The target was a peptidylprolyl isomerase from Dictyostelium, possibly a single domain of the protein.

Target sequence: MIGIVSKLIRQGTGKQALKGNLVTVHYTGKLDNNEGKKFDSSRDRSTPFSFVLGNSQVIKGWDEGVLNKKEGDLIELTIPPEFGYGNRAIGPIPAGSTLFFEVELLKVDQK

Starting antibody Fv, with the heavy chain (HC) and light chain (LC) each numbered sequentially: VH: QVQLVESGGGLVKPGGSLRLSCAASGFTISSYDFTWIRQAPGQGLEWVSYIDMWGGATYYADSVKGRFTISRDNAKNSLFLQMNSLRVEDTAVYYCARHHYLIPNIVWGQGTTVTVSS VL: DIQMTQSPSSLSASVGDRVTITCRASQSIDDYLNWYQQKPGKAPKLLIYAAKNLESGVPSRFSGSGSGTDFTLTISSLQPEDFATYYCQQDYSGTRLTFGQGTRLEIK

The predicted pose of the binder on its target:
Amino acid sequence: MIGIVSKLIRQGTGKQALKGNLVTVHYTGKLDNNEGKKFDSSRDRSTPFSFVLGNSQVIKGWDEGVLNKKEGDLIELTIPPEFGYGNRAIGPIPAGSTLFFEVELLKVDQK
Amino acid sequence: QVQLVESGGGLVKPGGSLRLSCAASGFTISSYDFTWIRQAPGQGLEWVSYIDMWGGATYYADSVKGRFTISRDNAKNSLFLQMNSLRVEDTAVYYCARHHYLIPNIVWGQGTTVTVSS
Amino acid sequence: DIQMTQSPSSLSASVGDRVTITCRASQSIDDYLNWYQQKPGKAPKLLIYAAKNLESGVPSRFSGSGSGTDFTLTISSLQPEDFATYYCQQDYSGTRLTFGQGTRLEIK
């Protein structure tokens, strides 16, 4: 089993994101790697995306990749199919896809 | 805070037309997929139509293909279902619902009632 | 198409009983299975998402289990307010959201 690959691009200084926290991000998703075809970006809509971390509200690769990151972090995630959508096709994302995401952690609401 | 409010339902004769509207508040519709789901009196839930966020691709249940058209107007923050050539079996409460490929939950509207009767 | 079959179609039980409702998919849907509660005159309310995760605000007496083709909704100690119809719904297809036929739960 190959896990996710995470790369810190810019280190933030804010709150650490823990399981159960509401986190708010900007993201850009591409097929395969950073040079791949972009399929979505919250920046294109100027609308950040929020979810409860570690609660399976998003794909496994995001729950794992965002855990323990800090507000202000900019990270790159390479997510193998097992941590993404597996053999399921979703819109422009083919079955069996490796996914690349650039994720900027904007806010952590600890409760 | 996040709300979907359907309107445009009513009584119509077979062969007639209705246009359902779904007004979104508390979020912008451009970031989401949308679906219409209906429930005939005393029956279960039936998927009707879907419009995606990427290119506005549309999908329809076989029972409504060629008669119903889903659309969106991002400037009005609203979704629509144009229903033509209505039949008695189209009688139902119609729900607008929000979907997203990253989020497993569906946000439902309150429903609007369509009655197709002679 | 992915067919969702619920069992039983109706059920009578007493307050305090443990109730189980099952849902079977015609093919593997992994854990892309939601459970809803619907009361008369109201839109369905999400209870469980991704087979086992409790939606915010849902009482802990509700739980979900299963993966692949067989799924179970359990109410550990039935309360009077749990009288409703329950639906399973697959989200594996991406755009076609197929529902089970429903299970009507009546309180004795």

All structures and binding changes described here were computed predictions, and none was measured.

HC P104L, in CDR-H3, was predicted to bind better than the starting design. The proline had rested against target Q57. Leucine kept that contact, reached target V58 and formed a backbone-to-backbone hydrogen bond with Q57. Proline has no amide hydrogen to donate, so the gain may have come from freeing the backbone as well as from the longer nonpolar side chain. This candidate became the reference, the best design so far and the basis for further substitutions.

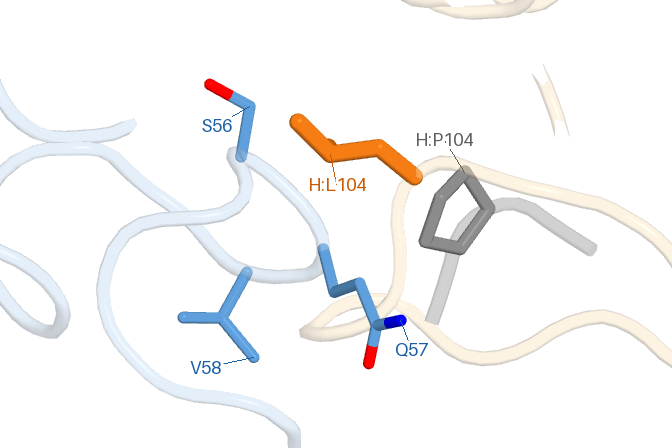
HC P104L beside target S56, Q57 and V58, with the old side chain in gray, the new one in orange and target residues in blue. In every panel, a dashed line is a polar contact in that particular model; the text counts only contacts that most of the models share.

HC W54Y, in CDR-H2, gave a predicted loss and was dropped. Tryptophan had hydrogen-bonded to the backbone of target F39 and lain against the loop residues I90, G91 and P92. Tyrosine only grazed target F39 and D40, which suggested that the broader indole ring was needed to reach the loop.

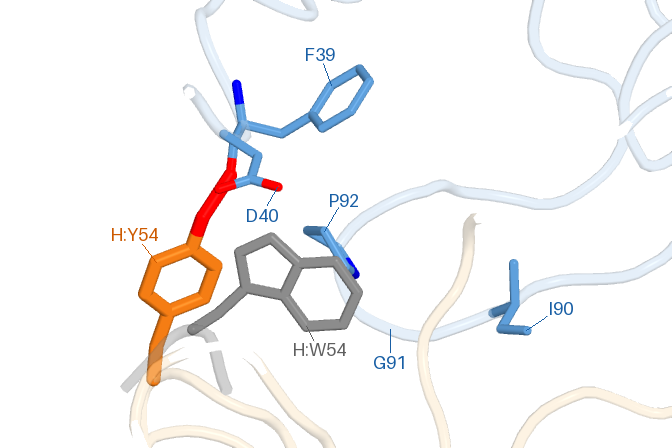
HC W54Y with target F39, D40, I90, G91 and P92.

HC Y101F, in CDR-H3, was a poorer predicted binder than the reference. The tyrosine sat among target F39, D40, Y85 and I93, hydrogen-bonding to D40 through its side chain and to Y85 through its backbone. Phenylalanine kept the ring contacts and the backbone bond and also touched target I90, but it had no hydroxyl to offer D40. That missing bond was the likely cost, and tyrosine stayed.

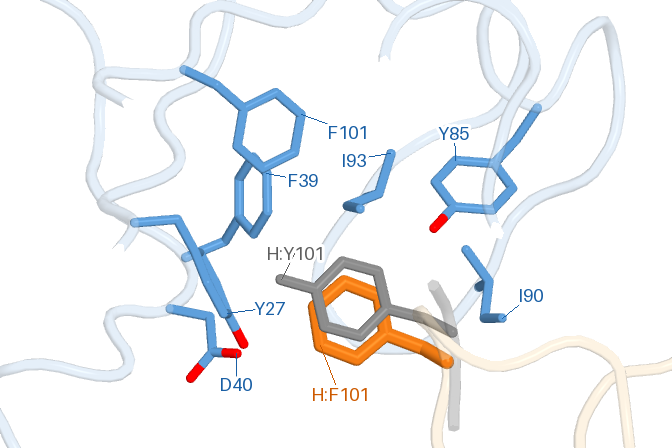
HC Y101F among target Y27, F39, D40, Y85, I90, I93 and F101.

HC Y101L was also predicted to bind worse and was set aside. Leucine held the backbone bond to target Y85 and made nonpolar contacts with Y85, I90 and I93, but it lost F39 and D40, including the hydrogen bond to D40. HC M53 came into contact with target D40, evidently without making up for the loss of the ring and its hydroxyl.

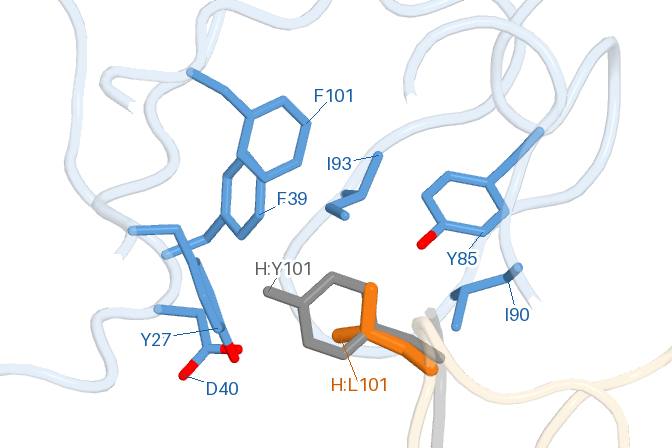
HC Y101L among target Y27, F39, D40, Y85, I90, I93 and F101.

LC Y92F, in CDR-L3, brought a predicted gain. Tyrosine had lain against target R88 and bonded to it through the backbone. Phenylalanine lost that bond but touched both N87 and R88. Without the hydroxyl the ring may have settled more closely along this loop, although the contacts alone did not show why the trade was favorable. The reference now carried HC P104L and LC Y92F.

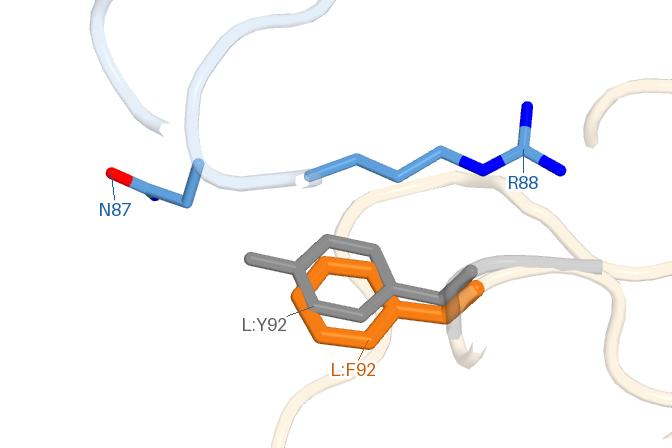
LC Y92F next to target N87 and R88.

HC Y32H, in CDR-H1, left predicted binding about the same and was not adopted. The tyrosine had only brushed target F49, and histidine made no consistent contact with the target. The position seemed to contribute little with either ring.

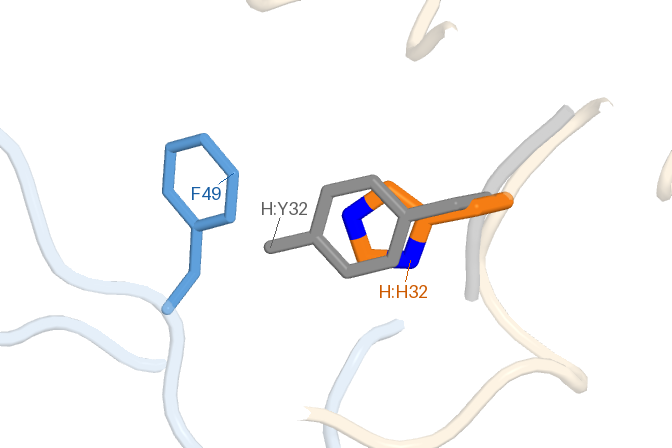
HC Y32H near target F49.

HC L104Y was expected to be a weaker binder than the reference. Tyrosine preserved the leucine's backbone bond to target Q57 and its contacts with Q57 and V58, and added S56. Elsewhere, HC W54 gained contact with target I90 and LC Y49 with Q57, but HC H100 lost target F49 and HC L102 lost I59. The bulky ring may have shifted the rest of CDR-H3 out of its seat. Leucine was retained.

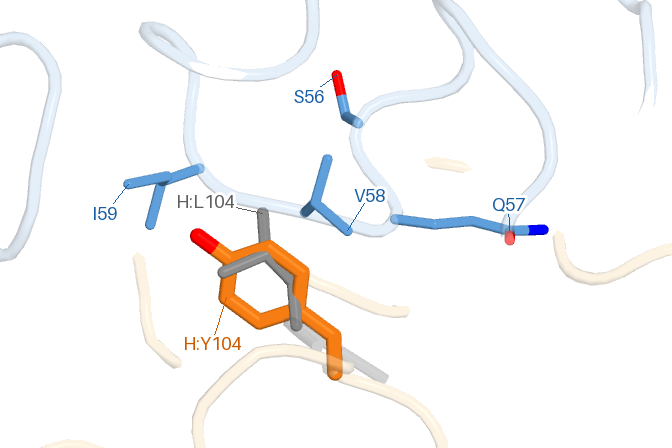
HC L104Y with target S56, Q57, V58 and I59.

HC Y101W produced a large predicted loss and was discarded. Tryptophan kept all of the tyrosine's contacts, including the hydrogen bonds to target D40 and Y85, and extended to target Y27 and F101. LC Y49 also gained a hydrogen bond to target N55, while HC L102 again lost I59. These changes did not readily explain so large a drop, though the indole may have crowded the pocket. Taken with phenylalanine and leucine, it suggested that this site called for both tyrosine's size and its hydroxyl.

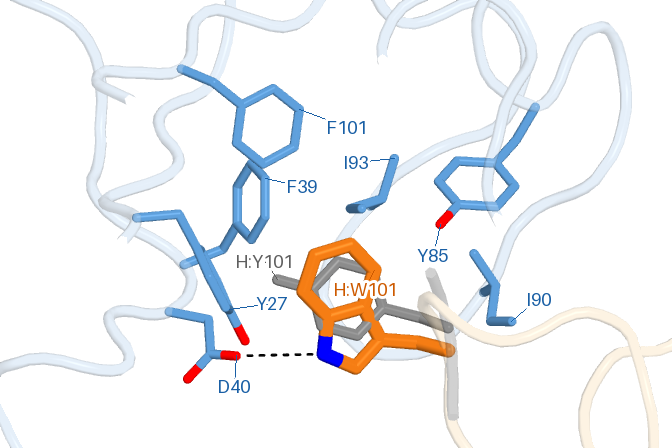
HC Y101W among target Y27, F39, D40, Y85, I90, I93 and F101.

LC D91Y, in CDR-L3, was predicted to bind far worse, so the reference stood. The aspartate had formed a salt bridge with target R88 alongside a backbone hydrogen bond, and tyrosine kept only the backbone bond. A neutral ring was probably a poor replacement for a small carboxylate facing the positively charged arginine.

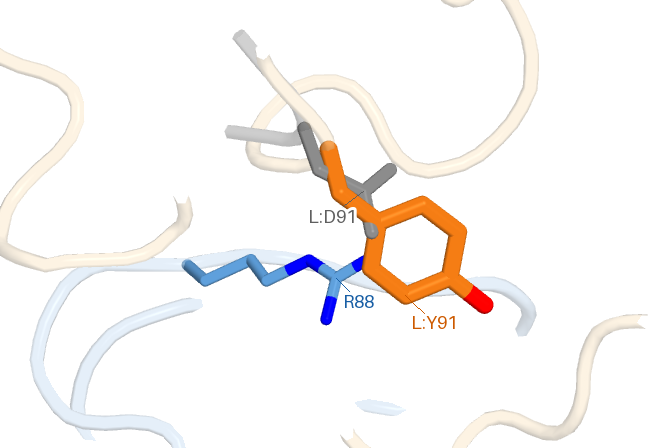
LC D91Y facing target R88.

HC L104H was a poorer predicted binder and was not kept. Histidine maintained the backbone bond and contact with target Q57 but lost V58. As with tyrosine here, HC W54 picked up target I90 and LC Y49 picked up Q57, while HC L102 lost I59. Both rings therefore seemed to seat the loop less well than leucine, and the more polar histidine was probably also a poor partner for valine.

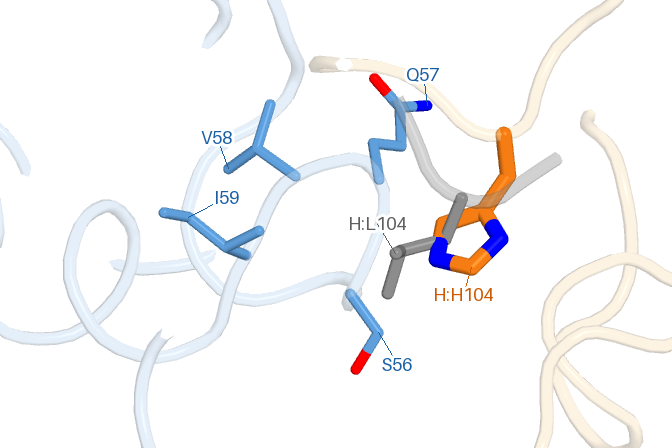
HC L104H with target S56, Q57, V58 and I59.

LC Y32W, in CDR-L1, was expected to be a stronger binder. Tyrosine had hydrogen-bonded to the backbone of target Y85 and rested against R88. Tryptophan gave up the bond and lay against both residues, and HC L104 now reached target I59. A broad aromatic face suits an arginine side chain, and the added packing apparently outweighed the lost bond. The substitution joined HC P104L and LC Y92F in the reference.

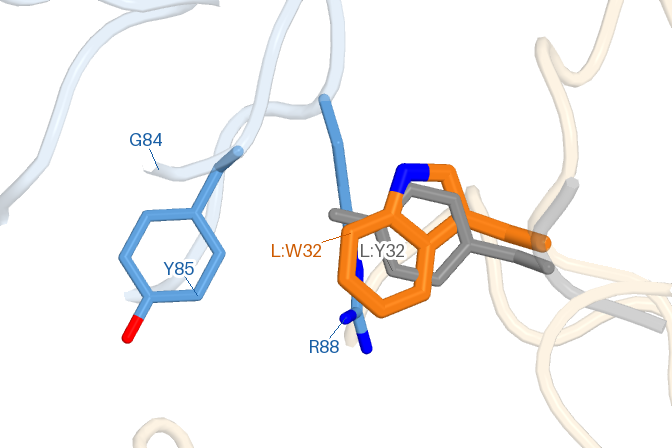
LC Y32W beside target G84, Y85 and R88.

LC D30E, in CDR-L1, made no appreciable difference to predicted binding. Aspartate touched target N87 and hydrogen-bonded to both its backbone and its side chain. Glutamate did the same and also reached target G86. The extra length appeared to be tolerated without benefit, and aspartate stayed.

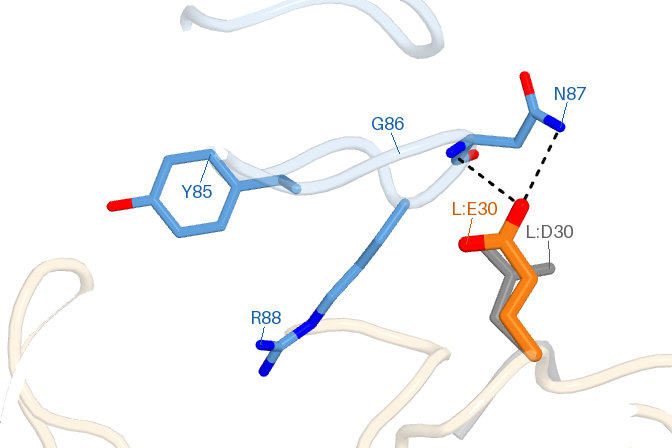
LC D30E with target Y85, G86, N87 and R88.

HC W54Y, made this time on the updated reference, gave a large predicted loss. Here the tryptophan had spanned target F39, D40, G91 and P92. Tyrosine exchanged that packing for hydrogen bonds to target D40 and R45. HC L102 gained a backbone bond to target Y85, but HC S31 lost its contact with R45 and HC L104 lost I59. On both backgrounds tyrosine failed to reach target G91 and P92, and new polar bonds did not seem to compensate. Tryptophan was retained.

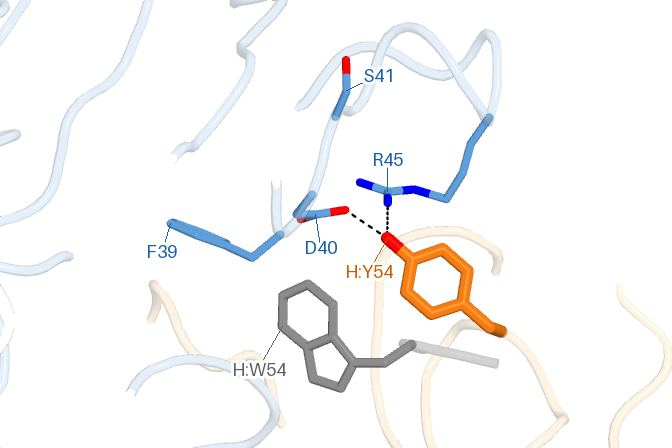
HC W54Y with target F39, D40, S41 and R45, the old binder overlaid on the new pose.

HC M53W, in CDR-H2, was predicted to bind worse and was dropped. Methionine had made only glancing contact with target D40 and R45, whereas tryptophan pressed against D40. The contacts gave no clear cause for the loss, although a large, mostly nonpolar ring may have been an unfavorable neighbor for the carboxylate that HC Y101 bonded to.

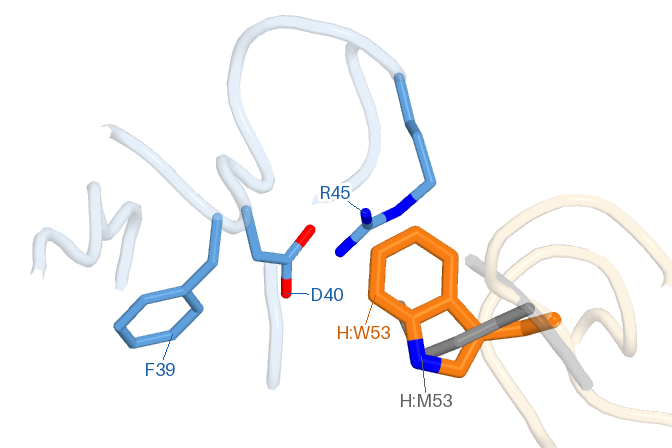
HC M53W near target F39, D40 and R45.

LC G94A, in CDR-L3, was about level with the reference in predicted binding and was not carried forward. Glycine had skimmed target R88 and A89, and alanine was just as marginal beside R88 and I90. The salt bridge from LC D91 to target R88 was absent in this model without an evident penalty, a caution against attributing the value of D91 to that bridge alone.

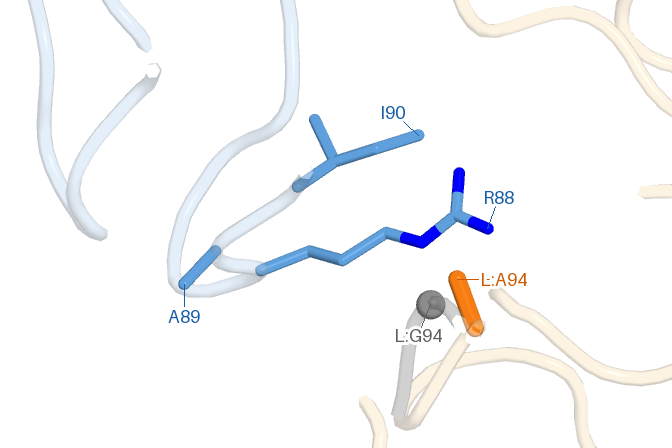
LC G94A near target R88, A89 and I90.

HC L104G was expected to be a much weaker binder and was discarded. Glycine kept the backbone bond to target Q57 but lost the leucine's packing against Q57, V58 and I59. Its neighbor HC L102 lost contact with target I59 and F101, along with its backbone bond to I59. New hydrogen bonds from HC S31 to target R45, HC W54 to the F39 backbone and the LC F92 backbone to R88 did not offset this. The Q57 bond was therefore not enough by itself, and the leucine side chain probably helped hold CDR-H3 in place.

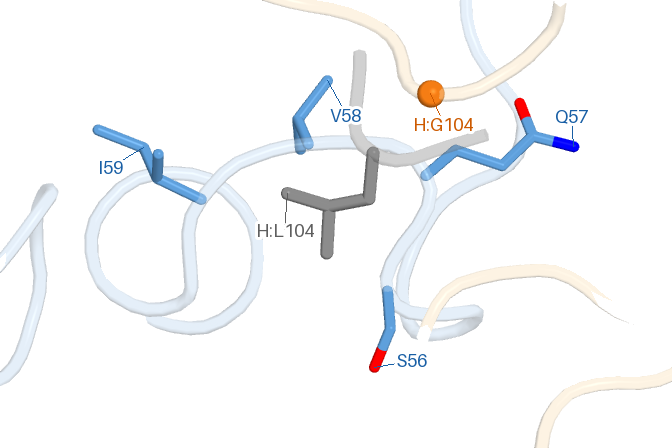
HC L104G with target S56, Q57, V58 and I59.

LC D91L was a far poorer predicted binder, and aspartate stayed. Like tyrosine, leucine kept the backbone bond to target R88 but could not form the salt bridge. HC L102 also lost its backbone bond to target I59, HC L104 its contact with I59, and LC D30 its bond to the N87 side chain, while HC W54 gained a bond to the F39 backbone. Both replacements were larger than aspartate and uncharged, so charge and fit may each have mattered.

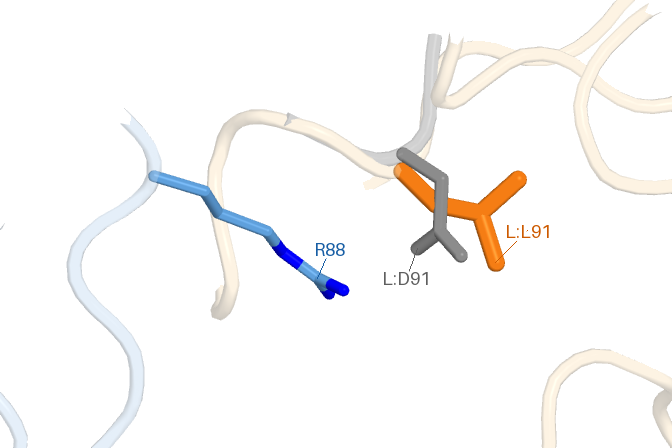
LC D91L facing target R88.

LC D30Q left predicted binding essentially unchanged and was not adopted. Glutamine still touched target N87 and bonded to its backbone, but it lacked the aspartate's bond to the N87 side chain. Together with glutamate, this suggested that the position needed neither a negative charge nor an exact length.

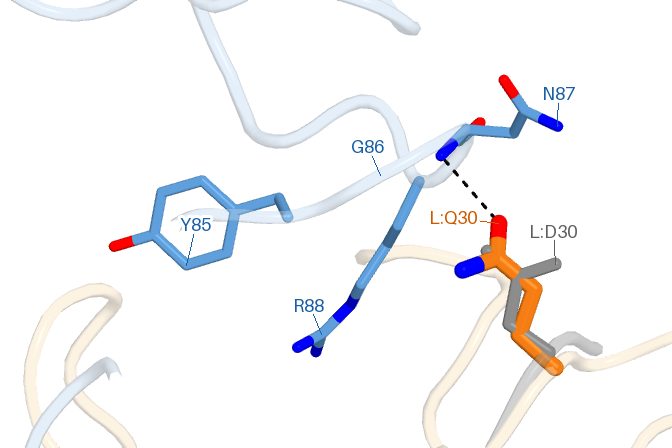
LC D30Q with target Y85, G86, N87 and R88.

The best design overall combined HC P104L with LC Y32W/Y92F. It was predicted to bind far better than the starting design, and its interface was modelled with confidence.

Final sequence: VH: QVQLVESGGGLVKPGGSLRLSCAASGFTISSYDFTWIRQAPGQGLEWVSYIDMWGGATYYADSVKGRFTISRDNAKNSLFLQMNSLRVEDTAVYYCARHHYLILNIVWGQGTTVTVSS VL: DIQMTQSPSSLSASVGDRVTITCRASQSIDDWLNWYQQKPGKAPKLLIYAAKNLESGVPSRFSGSGSGTDFTLTISSLQPEDFATYYCQQDFSGTRLTFGQGTRLEIK

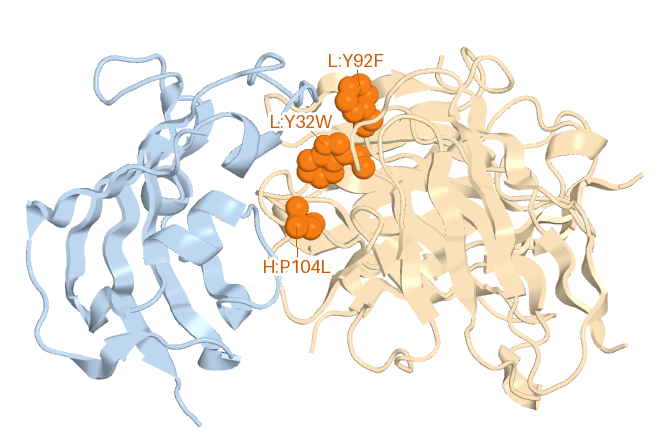
The whole final complex, with the target in pale blue, the binder in pale orange and the side chains that differ from the start as orange spheres.

The predictions favored a binder that seated CDR-H3 in the target's largely aromatic pocket. Tyrosine was preferred at HC 101, where it fitted among target F39, Y85, I90 and I93 and bonded to D40. HC L102, which was never varied, lay against target Y27, F49, I59, W62 and F101, with HC H100 and I103 also touching F49. HC 104 did best with leucine, which offered a backbone bond to target Q57 and a medium-sized nonpolar side chain for V58 and I59. Beside the pocket, tryptophan was favored at HC 54 to reach target G91 and P92.

On the light chain, the predictions favored surrounding target R88 with a small acidic residue at LC 91, tryptophan at LC 32 and phenylalanine at LC 92. LC 30 accepted aspartate, glutamate or glutamine against target N87, and the peripheral HC 32 and LC 94 tolerated the modest substitutions tried. The changes to avoid were phenylalanine, leucine or tryptophan at HC 101, a ring or glycine at HC 104, tyrosine at HC 54, tryptophan at HC 53 and larger uncharged side chains at LC 91. Extra contacts were not a reliable sign of a predicted gain, particularly when HC L102 lost its hold on target I59.